# Editing a minibinder against a Fusobacterium exonuclease

The target, an exonuclease sequence from Fusobacterium: MKILYLDTETTGLTYRSTIIQLAAIVEIDGEIKETINLYCAPFPDSDISEEALSITKFTREEIFQFDSPQVVCQTFTQILGKYVDKYNKNDKFIVIGHNVKFDLDMLRNWAYRCNERFIASYIDFKNEFDTLAFTKCLKILGRLPQTENNKLETLCQAFQIPLENAHNALADTIAAKDLYHYLQNK

The starting design, a 67-residue minibinder: MTEDDIDLLRTVFVMLDRDGDERLSADLVRGSQVERYYRQFVPDPDGTIDFEQFLEMMRRSGLRLLD

The two are predicted to dock like this:
Amino acid sequence: MKILYLDTETTGLTYRSTIIQLAAIVEIDGEIKETINLYCAPFPDSDISEEALSITKFTREEIFQFDSPQVVCQTFTQILGKYVDKYNKNDKFIVIGHNVKFDLDMLRNWAYRCNERFIASYIDFKNEFDTLAFTKCLKILGRLPQTENNKLETLCQAFQIPLENAHNALADTIAAKDLYHYLQNK
Amino acid sequence: MTEDDIDLLRTVFVMLDRDGDERLSADLVRGSQVERYYRQFVPDPDGTIDFEQFLEMMRRSGLRLLD
């Protein structure tokens, strides 16, 4: 089973927003193979929310000094290609993350804008596992205590899962992976 | 009710249905957070509900458990 734990930091929440940090963890048959942590400049026409930047603690100046989206996208797909035969339609990563449909929608649009037409050859965009949704299920079943909300940071604190540097994509990816394994035992 | 809500509630229904007969009973919901809504929705102690009735029960509850 090929799993890609995924989290992104973006310039906002709309289709005109873009990825500025792309973090992932590659797990093959239960073994961690590689950690991905890439920083990406916005496209020239991207919308950039000051609120989004303040949450991530990136400055405008910093993000425009990152590598171009096209270079970052090529690096990302080259890494995925080490583990997935893109010509085998049944050989894809299953994505796991917290509220991860947002990240998948952002990733698909970002790859398209980079002229990467075959990102779906590496990643299953239809069958993700969302730790937010599964947390809600387990709470309804009475298998988890109630918490103030279902934000990743809140759940990590409640379940004593380490989360250093919340709102950093790599830290959040590691925490979501640990949350996934915690939830699987409930 | 969104498509995501229905998917989440289908998972809840399947996990509650320990007998696998596609029906919930008072015994199957005991200990869960749906138990109080079930008791209001199904006053007959021997009554059971299917998935569509479960969805209607959750709609009437205002979907509060999904927050």

The site centers on a target helix that presents K136, C137, I140 and L141. The binder lays its first helix against this largely nonpolar patch, using L8, T11, V12, M15 and L16. A binder loop adds S32 and Q33, with a backbone-to-backbone hydrogen bond from Q33 to the target's I140, and L65 reaches I140 from the binder's third helix.

All structures and outcomes here come from computational prediction, and none is measured.

## 1. M15L

The binder's M15, on the first helix, rests against the target's L141. This edit swaps its flexible side chain for a shorter, branched one.

Probably, M15L leaves the binder holding the target about as tightly as before. Leucine still meets L141, and either nonpolar side chain seems able to supply that contact. The starting design stays in place.

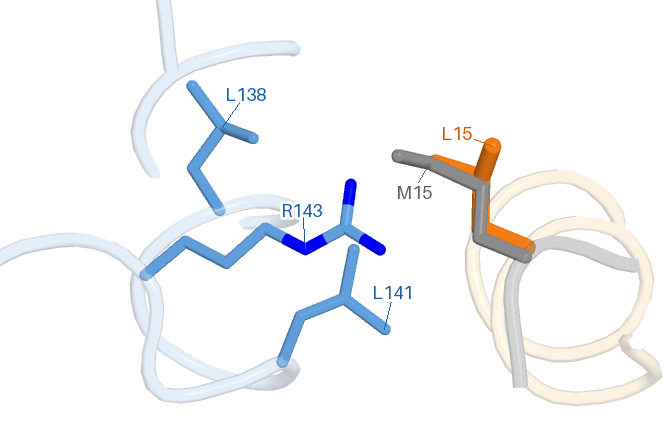
M15L beside the target's L138, L141 and R143, with the old side chain gray, the new one orange and target residues blue. Dashes in these pictures mark polar contacts in a single prediction; the text goes by what most predictions agree on, which may be fewer bonds.

## 2. L8K

L8, earlier in the same binder helix, lies against the target's K136 and C137. Lysine keeps a long hydrocarbon stem but ends in a positive charge.

For this binder, L8K is predicted to hinder binding severely. The variant has no reliable placement on the target, so its contacts cannot be read. A likely cause is that the charge is unwelcome in a nonpolar contact, particularly beside the positive K136. L8 stays.

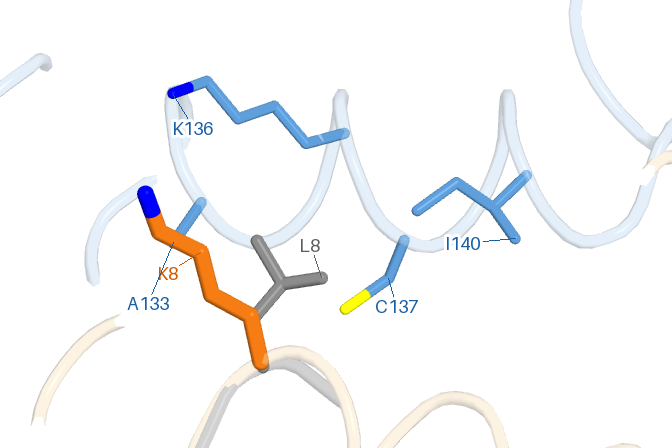
L8K laid onto the earlier design's pose, with the target's A133, K136, C137 and I140.

## 3. S32W

The binder's S32 is a small loop residue touching the target's L141. The edit puts tryptophan, the largest side chain, in its place.

Modeling suggests that with S32W the binder loses much of its affinity, and no convincing complex emerges. Tryptophan offers plenty of nonpolar surface, but I suspect the loop sits too close to the target to accommodate it. The edit is dropped.

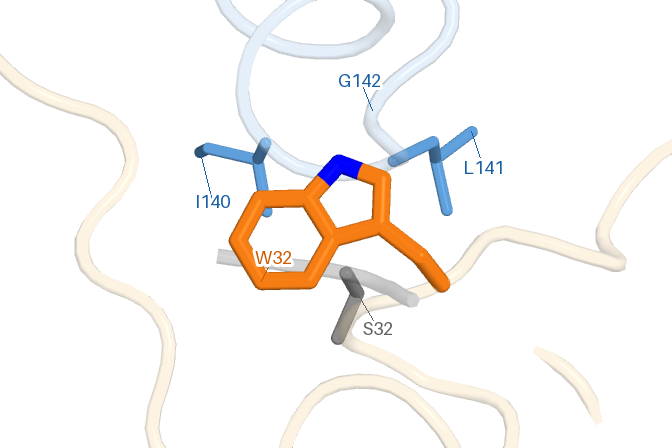
S32W with the target's I140, L141 and G142.

## 4. L65M

L65, on the binder's third helix, contacts the target's I140. Methionine is similarly nonpolar, but unbranched and more flexible.

Built from the best design so far, the L65M variant is predicted to be neither stronger nor weaker. M65 keeps the contact with I140, which probably explains the tolerance. The binder's Q33 also picks up a hydrogen bond to the backbone of the target's K139, with no evident net benefit. L65 is retained.

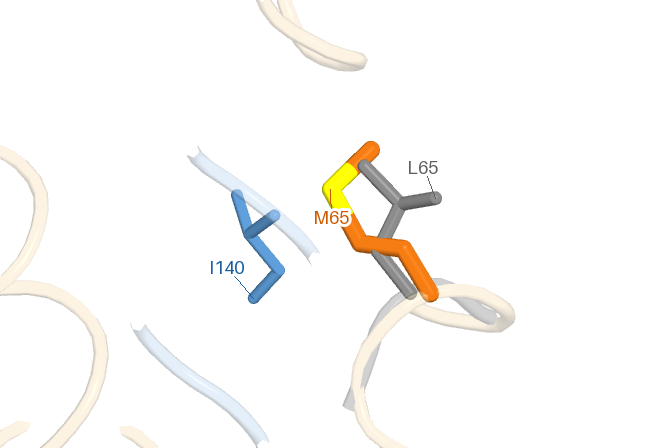
L65M next to the target's I140.

## 5. V12S

The binder's V12 sits in the middle of the first helix's contact face, against the target's C137 and I140. Serine is smaller and polar.

Versus the best design so far, V12S is probably a far weaker binder, and its position on the target becomes uncertain. Presumably serine removes central nonpolar packing and leaves a hydroxyl where it has few hydrogen-bonding partners. V12 stays.

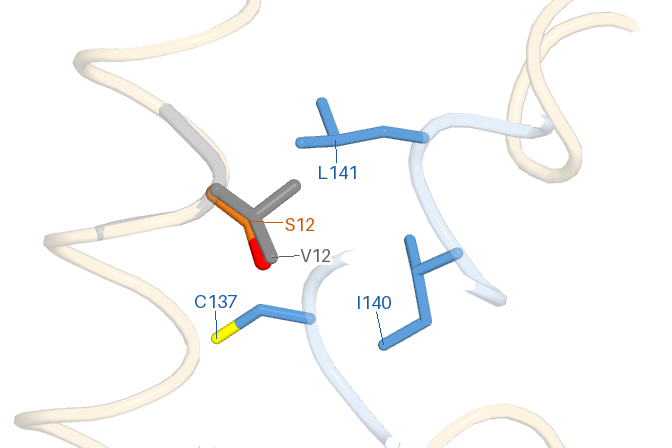
V12S laid onto the earlier design's pose, with the target's C137, I140 and L141.

## 6. S32L

Back in the binder loop, S32 and its contact with the target's L141 are changed again, this time to leucine.

Probably, S32L leaves the binder holding the target much less tightly. Again no dependable complex is found. Leucine against leucine is ordinarily a good pairing, so this result, together with tryptophan's, points to limited room or to a loop shape that depends on serine. S32 is kept.

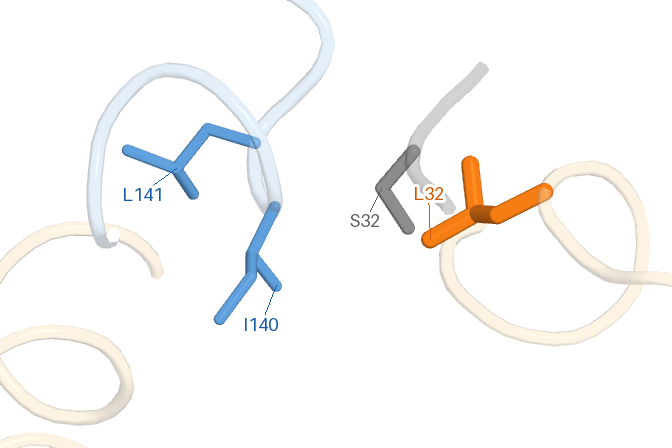
S32L laid onto the earlier design's pose, with the target's I140 and L141.

## 7. G31T

The neighboring binder residue, G31, only grazes the target's L141 and G142. Threonine adds a branched side chain where there is none.

G31T is predicted to be a major hindrance to binding, and the variant does not settle into a credible binding mode. Such slight contacts do little to explain so large a loss. Glycine can adopt backbone angles that other residues resist, and the loop may need that freedom to position S32 and Q33. G31 stays.

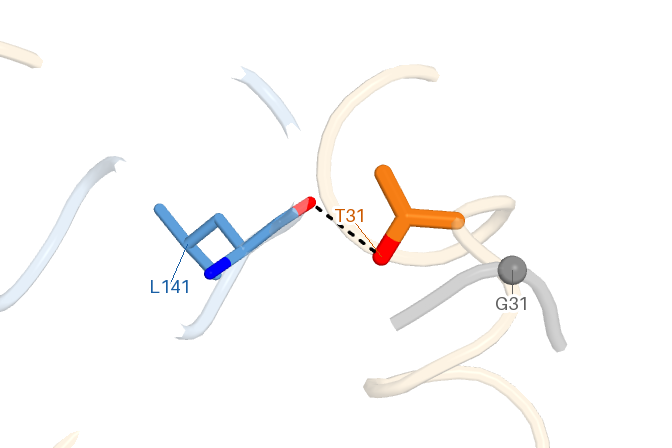
G31T near the target's L141.

## 8. L8R

The binder's L8, still lying against the target's K136 and C137, now becomes arginine.

Modeling suggests a steep loss of affinity upon L8R, with no trustworthy arrangement of the two chains. This matches the lysine result and supports the inference that a long, positive side chain suits this spot poorly. The starting design remains the best so far.

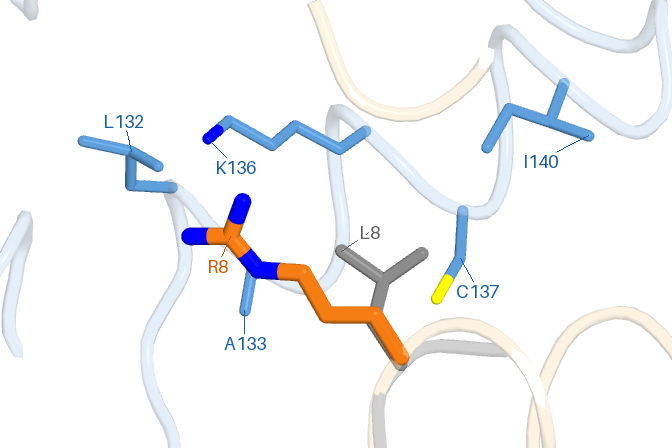
L8R laid onto the earlier design's pose, with the target's L132, A133, K136, C137 and I140.

## 9. T11M

T11, on the binder's first helix, touches only the target's C137. Methionine replaces its short, partly polar side chain with a longer nonpolar one.

The T11M variant is predicted to be a stronger binder than the best design so far. M11 keeps C137 and extends to the target's A133 and F134, while the binder's Q33 gains a hydrogen bond to the K139 backbone. That bond also appears with L65M, to no net effect, so the broader nonpolar packing is the likelier explanation. T11M is carried forward.

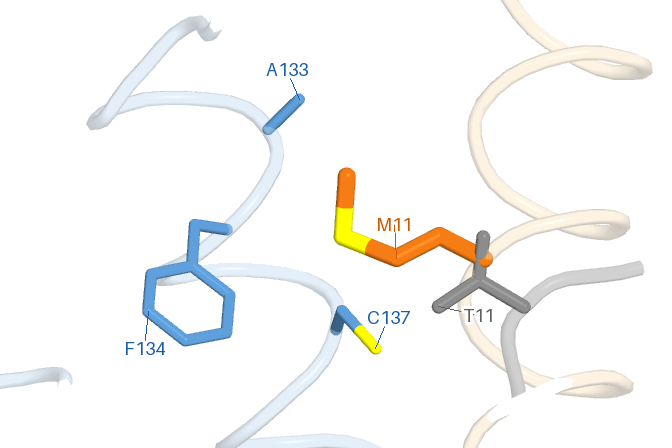
T11M with the target's A133, F134 and C137.

## 10. Q33M

In the binder loop, Q33 now hydrogen-bonds to the backbone of the target's K139, besides resting on I140 and pairing with it backbone to backbone. Methionine has a similar length but no amide.

Versus the best design so far, Q33M is probably the stronger binder. The K139 bond disappears, while both interactions with I140 persist. No new contact accounts for the gain, though a nonpolar side chain may be cheaper to bury against isoleucine than an amide is. Q33M joins T11M in the best design so far.

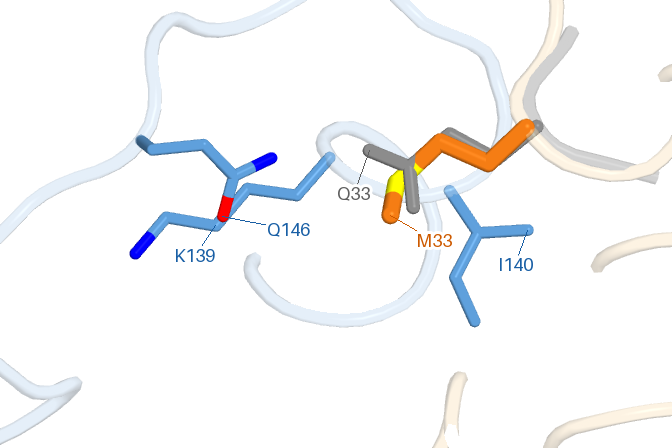
Q33M with the target's K139, I140 and Q146.

## 11. M15L

This edit returns in a binder that carries M11 and M33. Here M15 contacts the target's F134 and C137 as well as L141.

Probably, M15L now leaves the binder holding the target less tightly. Leucine keeps only L141. The same swap is neutral in the starting design, where methionine touches L141 alone, so its extra reach seems to matter once it engages more of the patch. M15 stays.

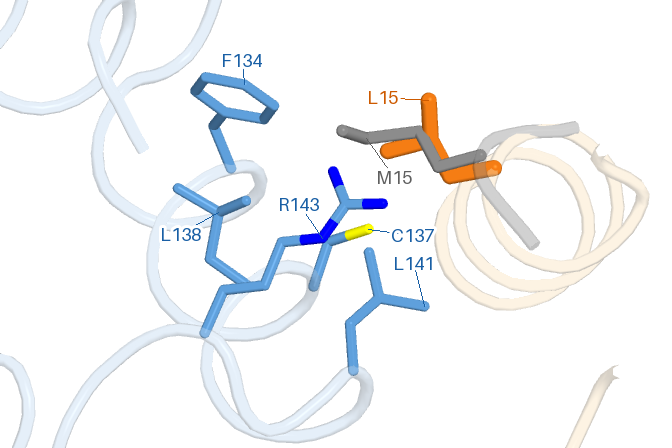
M15L with the target's F134, C137, L138, L141 and R143.

## 12. L8V

The binder's L8 still meets the target's K136 and C137. Valine is also nonpolar, but one carbon smaller and branched closer to the backbone.

For this binder, L8V is predicted to help binding. V8 keeps both contacts and adds the target's A133, and the backbone of the binder's L66 gains a hydrogen bond to K136. A compact, uncharged residue may let the binder seat more snugly, which also fits the losses with lysine and arginine. L8V is carried forward with T11M and Q33M.

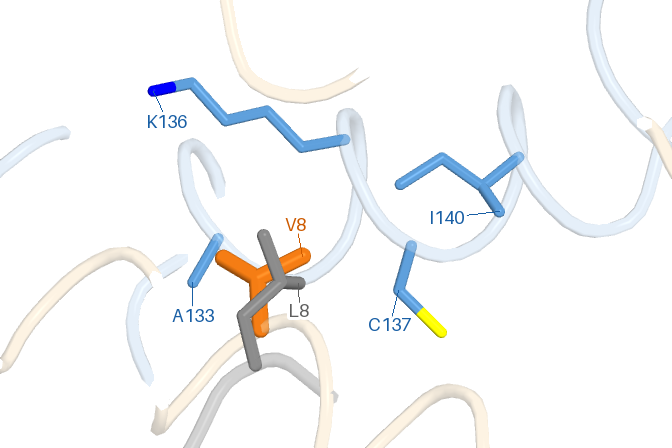
L8V with the target's A133, K136, C137 and I140.

## 13. V12L

The binder's V12, against the target's C137 and I140, grows by one carbon to leucine.

Modeling suggests that upon V12L the binder loses a great deal of affinity. L12 does add the target's L141 to its contacts, and the binder's M11 and M15 reach F129 and C137, respectively. But V8 loses C137, and the binder's D7 comes close to the target's E128, another negative charge. The extra bulk probably shifts the helix into a poorer fit. Taken with the serine result, this suggests that position 12 needs both valine's size and its nonpolar character, and V12 stays.

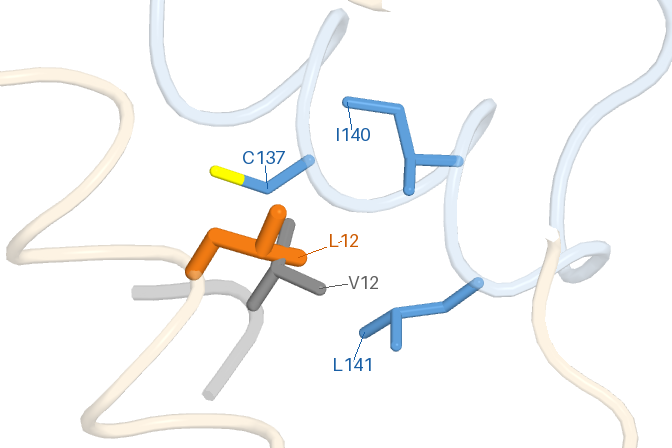
V12L with the target's C137, I140 and L141.

## 14. G31A

G31 in the binder loop makes only glancing contact with the target's L141. Alanine adds a single methyl group.

The G31A variant is predicted to be far weaker than the best design so far, and it has no well-defined bound position. Since a methyl and a threonine side chain are both so costly, a need for glycine's backbone geometry seems plausible, although the contacts cannot establish it. G31 is kept.

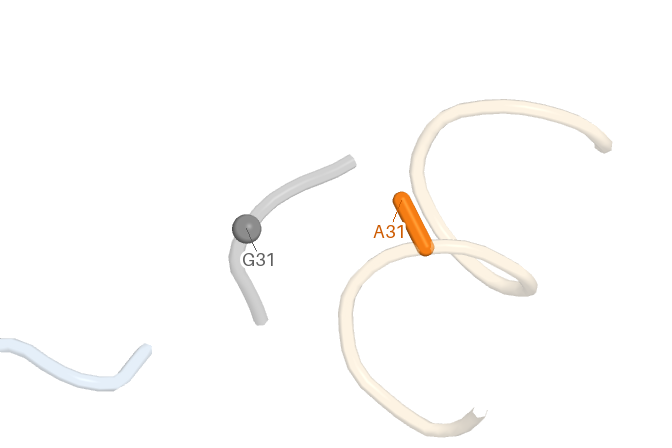
G31A laid onto the earlier design's pose, with no target residue close enough to be drawn.

## 15. M11F

The binder's M11 spans the target's A133, F134 and C137. Phenylalanine keeps the position nonpolar but introduces a rigid ring.

Versus the best design so far, M11F is probably a much weaker binder, and no reliable complex is obtained. My reading is that threonine falls short of part of this surface and methionine bends to fit it, whereas the ring is too broad and stiff. M11 stays.

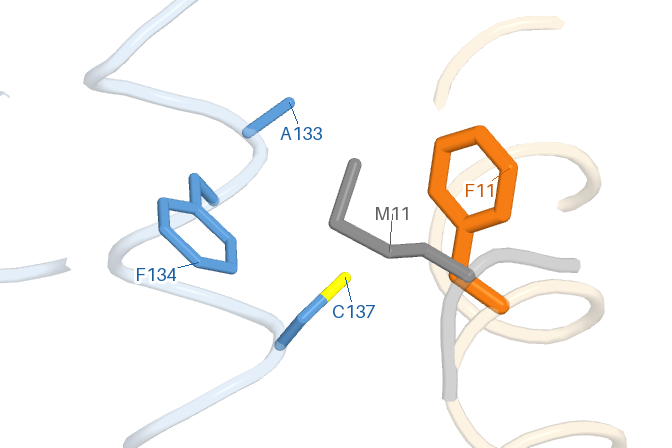
M11F with the target's A133, F134 and C137.

## 16. L65M

The binder's L65, on the target's I140, is changed to methionine again, now alongside V8, M11 and M33.

Probably, L65M leaves binding about as tight as before. M65 maintains the I140 contact, so in both backgrounds this position appears to accept either side chain. L65 is retained.

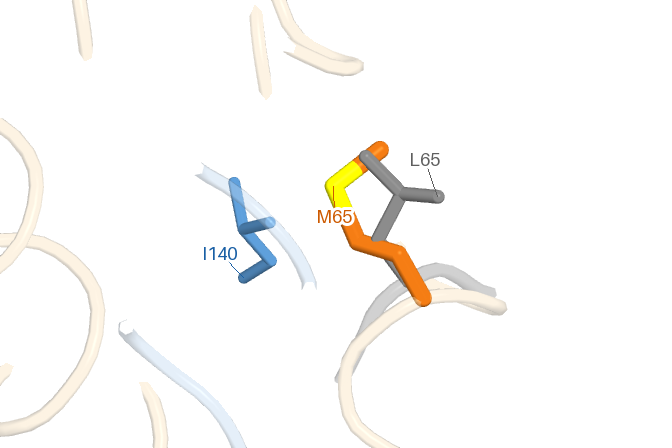
L65M against the target's I140.

## What this target wants from a binder

The best design overall carries L8V, T11M and Q33M: MTEDDIDVLRMVFVMLDRDGDERLSADLVRGSMVERYYRQFVPDPDGTIDFEQFLEMMRRSGLRLLD

Its modeled interface is confident, and it is predicted to bind far better than the starting design.

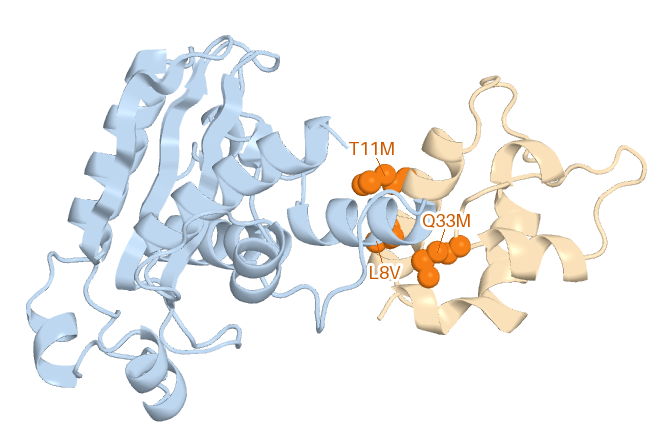
The whole final complex, with the target pale blue, the binder pale orange and the side chains that differ from the start as orange spheres.

The predictions favor closely fitted nonpolar side chains over the target's A133, F134, C137, I140 and L141. On the binder's first helix, that means compact valines at 8 and 12, flexible methionines at 11 and 15, and the unedited L16 against L141. In the loop, they favor glycine at 31, serine at 32 and methionine at 33, whose backbone hydrogen-bonds to I140. Leucine and methionine serve about equally at 65.

Polar contacts border this core in the final model. The binder's D4 and D7 form salt bridges with the target's K101, and the backbones of L66 and D67 hydrogen-bond to the target's K136 and N150, respectively. None of these binder residues is edited, so their contribution is untested.

The predictions argue against a long, positive side chain at binder position 8, a polar or larger one at 12, a rigid ring at 11, added bulk at 31 or 32, and shortening M15 once it reaches beyond L141. Hydrophobicity appears to pay here only when the side chain fits the space available.